Scientist: The target is a ParE-like toxin domain-containing protein, possibly just one domain of it: MIKVQLSNDNVLRVHYKAPQRIITKAVQLANEFINGSLLPRKLSNGKLRVIDVDTNNRIVIESTGKINLYEHQQYNKKIKLISR

The starting binder is a nanobody, numbered sequentially rather than by an antibody scheme: QVQLVESGGGLVQAGGSLRLSCAASGFTVSTSNVGWYRQAPGKQRELVAAILSNGITVYADFVKGRFTISRGNAKNTVYLQMNSLSVEDTAVYYCATWDEKGVDASDVDYWGQGTQVTVSS

How does it sit?

Colleague: None of these binders has been made or tested; structures and outcomes alike are computed. In the binder's CDR2 loop, Thr57 and Tyr59 form backbone hydrogen bonds with the target's strand residues Gln5 and Lys3, while Val58 rests against its Ile2 and Val4. Framework Asp61 meets target Met1 and forms a salt bridge with Lys3.

Binder Ile56 covers the target's helical Thr24 and Val27, and binder Asn54 hydrogen-bonds to that threonine. Target Gln20 lies against binder Leu52 and hydrogen-bonds with Asn33 in CDR1 and Trp98 and Lys101 in CDR3. Binder Asp104 forms a salt bridge with Lys17 in a target loop.

Scientist: Taking swaps in the binder, does p.Val58Tyr with p.Tyr59Gln and p.Gly102His leave binding increased, decreased or unchanged?

Colleague: Greatly decreased, by prediction. No reliable pose emerges, so the new contacts are unknown. Tyrosine may be too bulky where valine fits against target Ile2 and Val4, though either other swap could contribute.

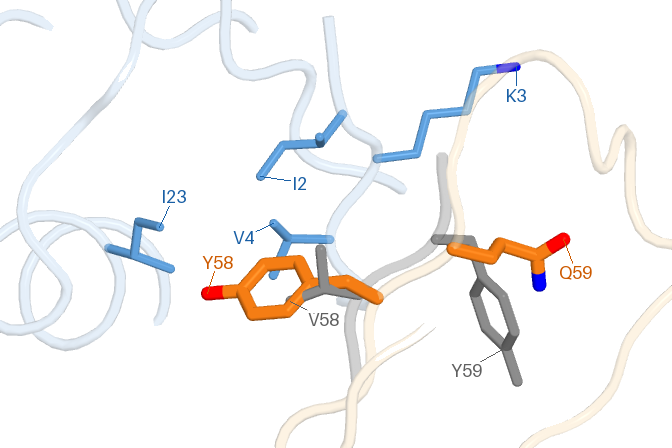
Swaps p.Val58Tyr and p.Tyr59Gln overlaid on the starting pose, with old side chains gray, new ones orange, and target Ile2, Lys3, Val4 and Ile23 blue. Each close-up shows one of several predicted models, with close polar atoms joined by dashes; the text counts only contacts that most of the models share.

Scientist: Might p.Leu52Asp, p.Thr57Asn and p.Asp104Pro make a weaker binder?

Colleague: Yes, a far weaker one is predicted, with no dependable placement. Proline cannot keep the salt bridge to target Lys17, and aspartate replaces the nonpolar surface against target Gln20. Either could matter.

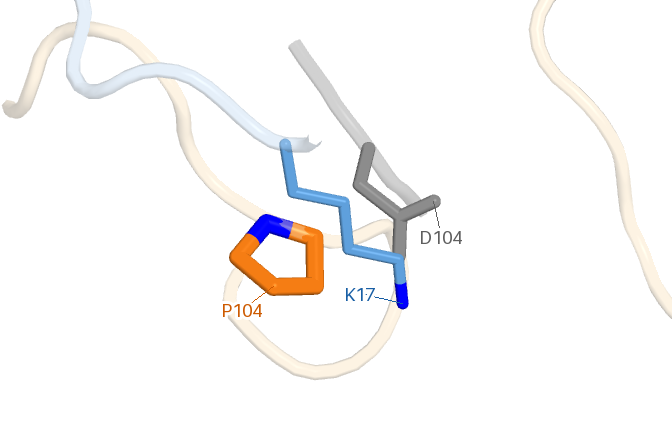
Swap p.Asp104Pro overlaid on the starting pose beside target Lys17.

Scientist: Could p.Ser53Leu, p.Val58Glu and p.Glu100Gln cost some grip?

Colleague: Yes, the modelled grip loosens sharply, and the pose is uncertain. Binder Ser53 and Glu100 only graze target Gln20, so I suspect the charge introduced beside the target's hydrophobic Ile2 and Val4.

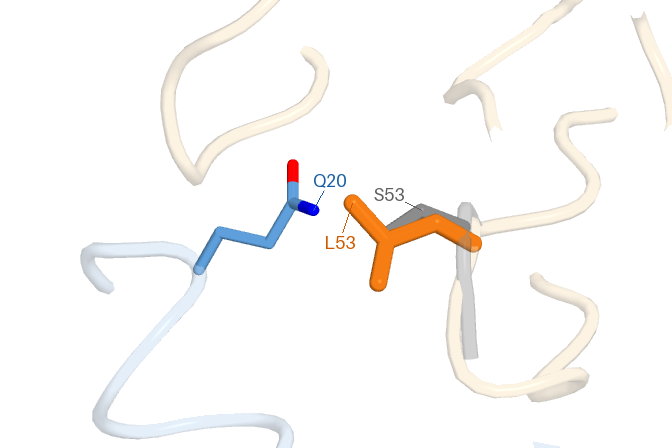
Swap p.Ser53Leu overlaid on the starting pose near target Gln20.

Scientist: How would you describe the impact of p.Ser53Lys, p.Ile56Phe and p.Gly102Asp?

Colleague: Strongly negative in the prediction, which cannot place this variant confidently. Phenylalanine might crowd target Thr24 and Val27 where isoleucine fits, and replacing glycine might restrict how CDR3 bends.

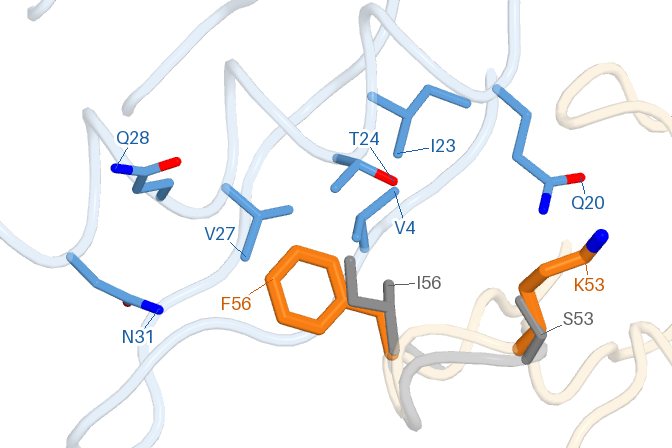
Swaps p.Ile56Phe and p.Ser53Lys overlaid on the starting pose near target Gln20, Thr24 and Val27.

Scientist: Is it true that the p.Asp107Ser variant binds more poorly?

Colleague: Yes, it is expected to bind far more poorly. Binder Asp107 has no lasting target contact and the variant has no trustworthy pose, so contacts don't explain this. Perhaps the aspartate supports CDR3's shape.

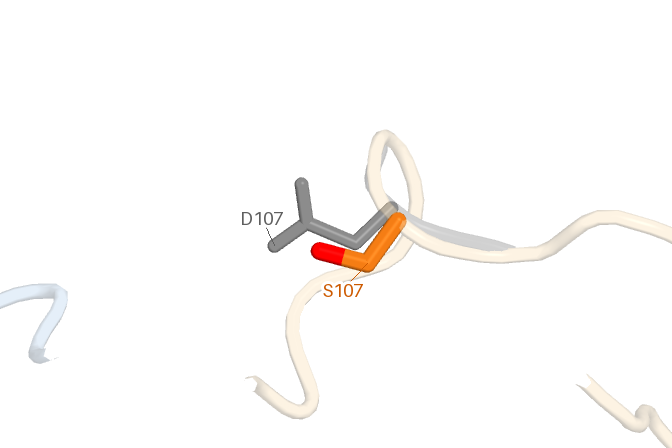
Swap p.Asp107Ser overlaid on the starting pose, with no target residue close enough to draw.

Scientist: How would you classify the effect of p.Lys101Glu on binding?

Colleague: A large predicted decrease, leaving the pose unresolved. Lysine bonds to target Gln20 through its backbone, which glutamate could also do. The charge reversal may instead disturb the loop, which already has several acidic residues.

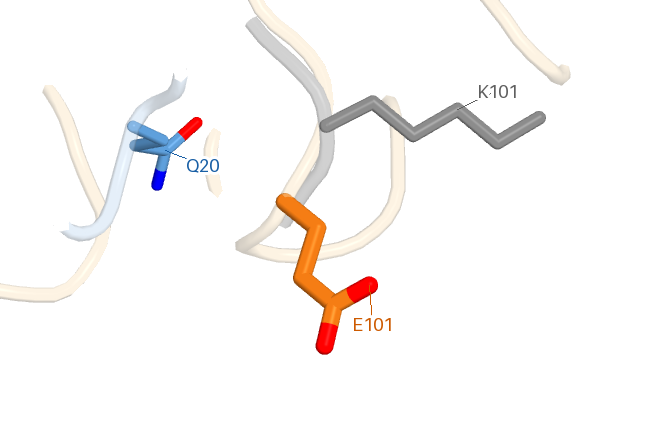
Swap p.Lys101Glu overlaid on the starting pose beside target Gln20.

Scientist: I wonder whether p.Asn54Gly, p.Ile56Thr, p.Thr57Gly and p.Val58Ala weaken binding.

Colleague: Yes, computed binding is much weaker, with no convincing pose. All four side chains shrink, plausibly sacrificing the hydrogen bond to target Thr24 and packing against both helix and strand. The glycines may also loosen CDR2.

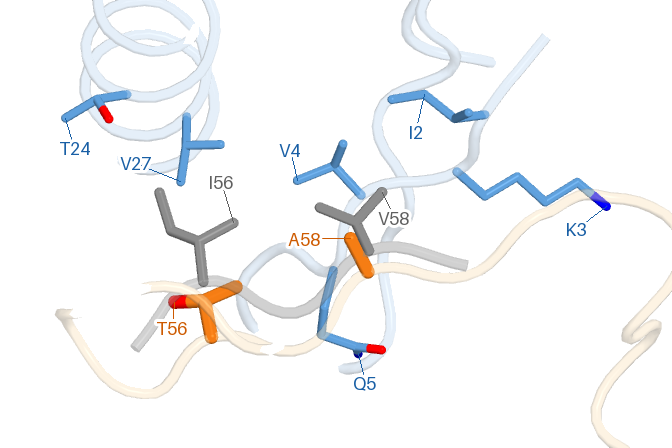
Swaps p.Ile56Thr and p.Val58Ala overlaid on the starting pose near target Ile2, Val4, Thr24 and Val27.

Scientist: Could p.Asp99Thr loosen the binder's hold?

Colleague: No, the predicted hold tightens, and this becomes the working design. Neither residue touches the target steadily, so contacts offer no explanation. Threonine may favor a more suitable CDR3 conformation.

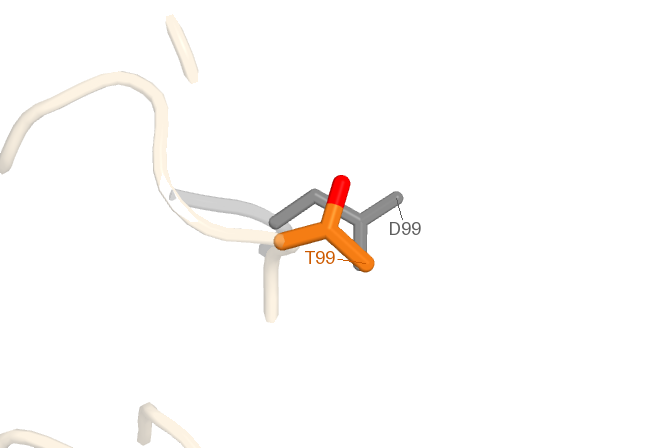
Swap p.Asp99Thr, with no target residue close enough to draw.

Scientist: What is the impact of adding p.Ile56Leu, p.Lys101Thr and p.Val103Leu?

Colleague: Very negative, as modelled. Binder Leu56 keeps contact with target Val27 but loses Thr24, and binder Trp98 loses its hydrogen bond to target Gln20. The new Thr101 retains the backbone bond and adds packing against that glutamine, while Leu103 only brushes target Ile2 and Ile23. The losses apparently outweigh the additions.

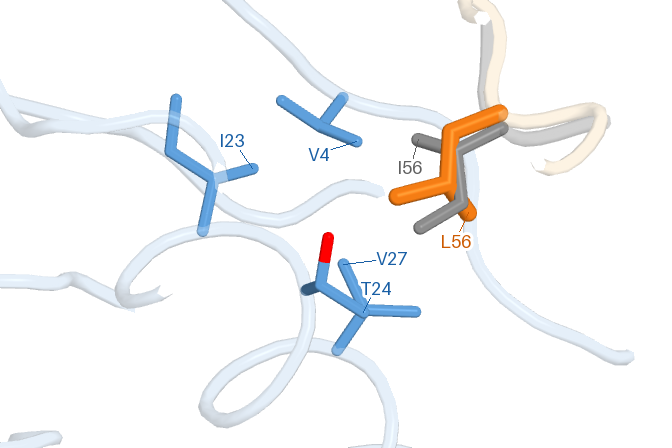
Swap p.Ile56Leu with target Val4, Ile23, Thr24 and Val27.

Scientist: Would you say p.Thr57Ile, p.Trp98Ile and p.Lys101Tyr give poorer binding than the working design?

Colleague: No, predicted binding is stronger, and all three carry forward. Binder Ile57 keeps the backbone bond to target Gln5 and now packs against it too. In CDR3, Ile98 gives up tryptophan's hydrogen bond to target Gln20, but Tyr101 keeps its backbone bond there, and Thr99 and Gly102 gain their own. The loop may settle better around the glutamine, though no single swap can take credit.

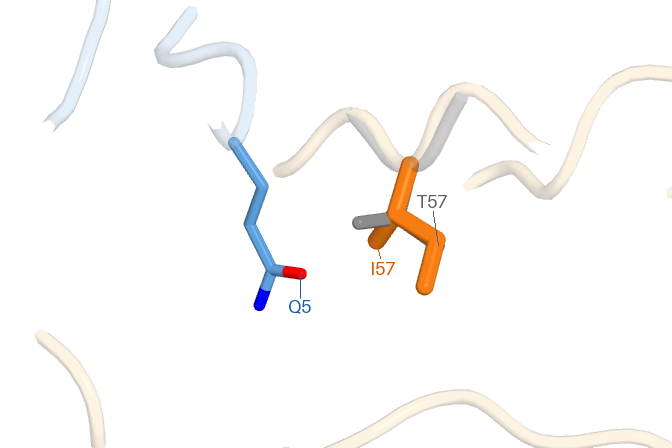
Swap p.Thr57Ile beside target Gln5.

Scientist: With p.Ile57Leu, p.Thr99Asn, p.Glu100Asp and p.Tyr101Lys, is binding increased, decreased or unchanged?

Colleague: Increased, by prediction, making this the working design. The backbone bonds to target Gln5 and Gln20 persist, and binder Asp100 grazes Gln20 just as glutamate does. Binder positions 57 and 59 actually lose packing against Gln5, so the contacts don't account for the gain.

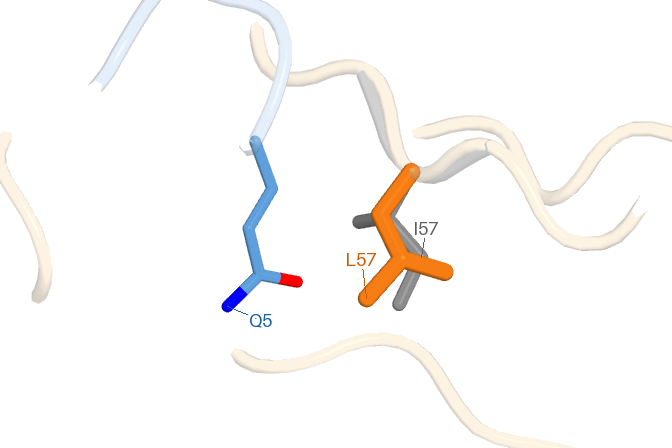
Swap p.Ile57Leu beside target Gln5.

Scientist: Can you tell me whether p.Val29Ile, p.Leu57Thr and p.Gly102Asp make it weaker?

Colleague: Yes, much weaker in the model, with no settled pose. Binder Val29 has no steady target contact, and threonine at 57 pairs with target Gln5 in the starting design. Suspicion therefore falls on losing Gly102, whose backbone bond to target Gln20 may need glycine's flexibility.

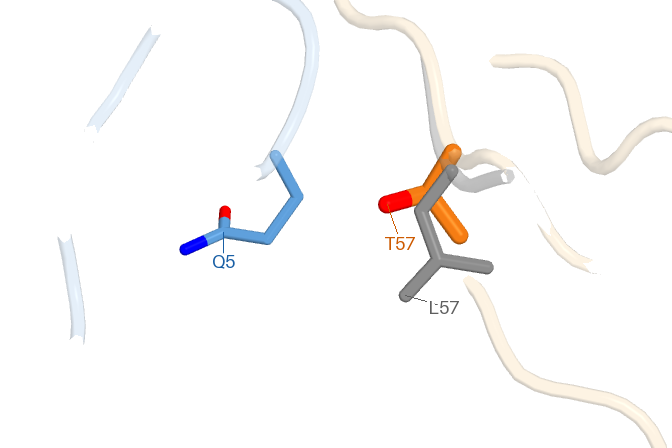
Swap p.Leu57Thr beside target Gln5.

Scientist: Could p.Val58Asp, p.Lys101Val and p.Asp104Gln cost it some grip?

Colleague: Yes, the expected grip loosens greatly, and placement is unreliable. Aspartate brings charge to the target's nonpolar Ile2 and Val4, while neutral glutamine cannot form the salt bridge to target Lys17. Valine might also constrain the backbone that meets target Gln20. These effects can't be separated.

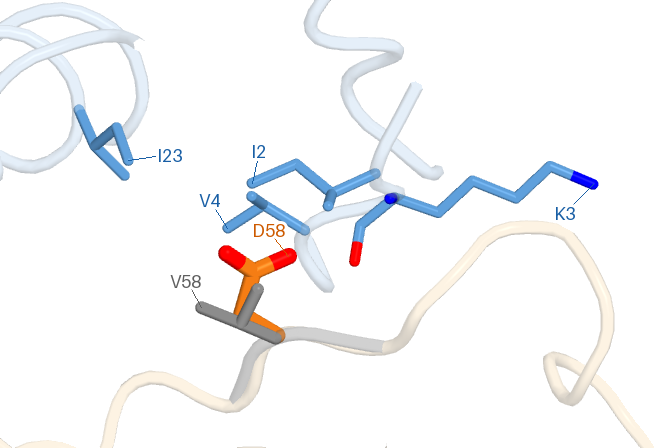
Swap p.Val58Asp overlaid on the working design's pose near target Ile2, Lys3, Val4 and Ile23.

Scientist: How would you describe the impact of p.Leu57Trp, p.Asp100Thr and p.Val103Trp?

Colleague: Strongly negative, according to the prediction. Binder Trp57 adds packing against target Gln5, and Trp103 presses against target Ile2, Gln20 and Ile23, where valine makes little contact. However, binder Lys101 loses its backbone bond to Gln20. The added bulk may displace the loop, so more contact need not help.

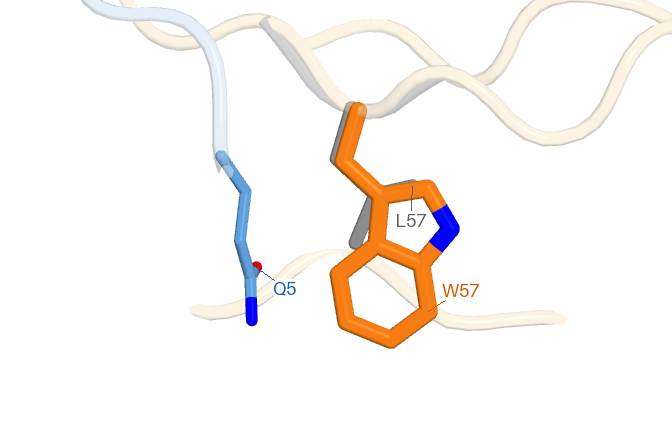
Swap p.Leu57Trp beside target Gln5.

Scientist: Is it fair to think p.Asp100Leu alone gives poorer binding?

Colleague: Yes, predicted binding is poorer, though the drop is less severe. Both residues merely skim target Gln20, so contacts leave this unexplained. An acidic side chain may suit this loop position better than a hydrophobic one.

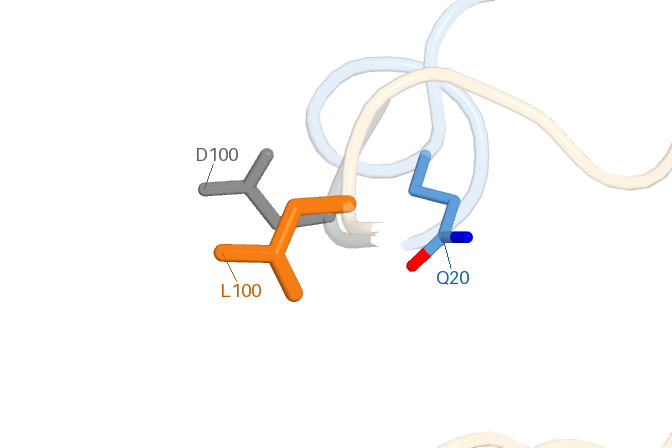
Swap p.Asp100Leu near target Gln20.

Scientist: Classify the effect of p.Leu52Glu, p.Asn99Gln, p.Asp100Thr and p.Lys101Tyr.

Colleague: Computed binding is greatly decreased, without a credible pose. Tyr101 appears in an earlier improved variant, so likelier causes are the charge replacing leucine against target Gln20, or the changes at binder positions 99 and 100.

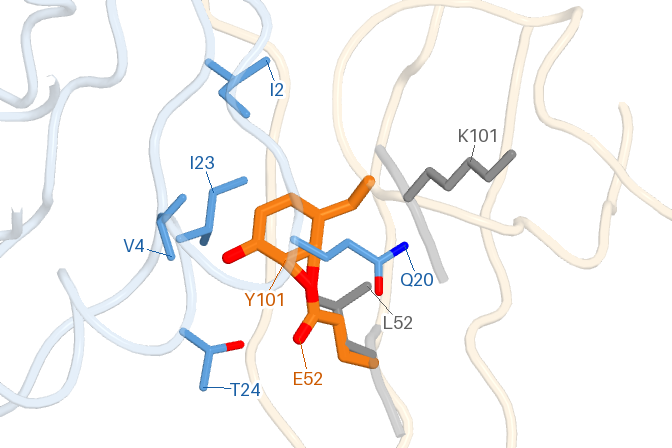
Swaps p.Lys101Tyr and p.Leu52Glu overlaid on the working design's pose near target Gln20, Ile23 and Thr24.

Scientist: Which design ranks best overall?

Colleague: The working design, carrying p.Thr57Leu, p.Trp98Ile, p.Asp99Asn and p.Glu100Asp relative to the start. It is predicted to bind far better than the starting design, with a confidently modelled interface: QVQLVESGGGLVQAGGSLRLSCAASGFTVSTSNVGWYRQAPGKQRELVAAILSNGILVYADFVKGRFTISRGNAKNTVYLQMNSLSVEDTAVYYCATINDKGVDASDVDYWGQGTQVTVSS

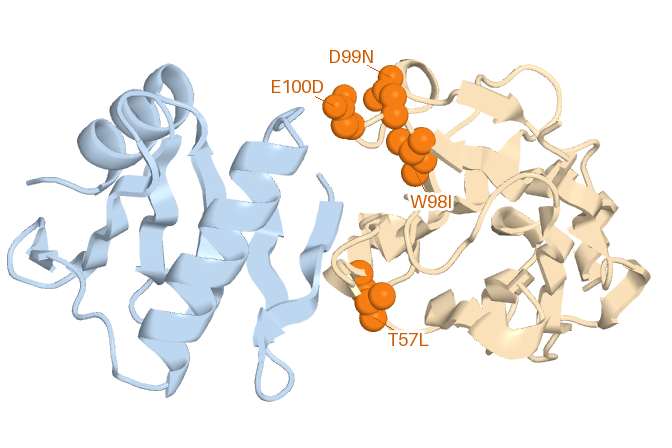
The whole final complex, with the target pale blue, the binder pale orange and side chains that differ from the start as orange spheres.

Scientist: What does this target want from a binder?

Colleague: The predictions favor a CDR2 whose backbone at 57 and 59 pairs with the target's strand, with threonine, isoleucine or leucine acceptable at 57. They favor medium-sized aliphatic side chains at binder Leu52, Ile56 and Val58, hydrogen-bonding amides at Asn33 and Asn54, and acids at Asp61 and Asp104 facing the target's lysines. Those preferences rest on modelled contacts and combined swaps, not isolated ones.

They also favor a CDR3 that holds target Gln20 through backbone bonds at 99, 101 and 102, with asparagine or threonine at 99, lysine or tyrosine at 101, and glycine at 102. Single swaps argue against Asp99, Leu100, Glu101 and Ser107 in the binder. Combined variants suggest, less firmly, avoiding negative charge at 52 or 58, aromatic bulk at 56, 58 or 103, replacing Gly102, and stripping down CDR2's side chains.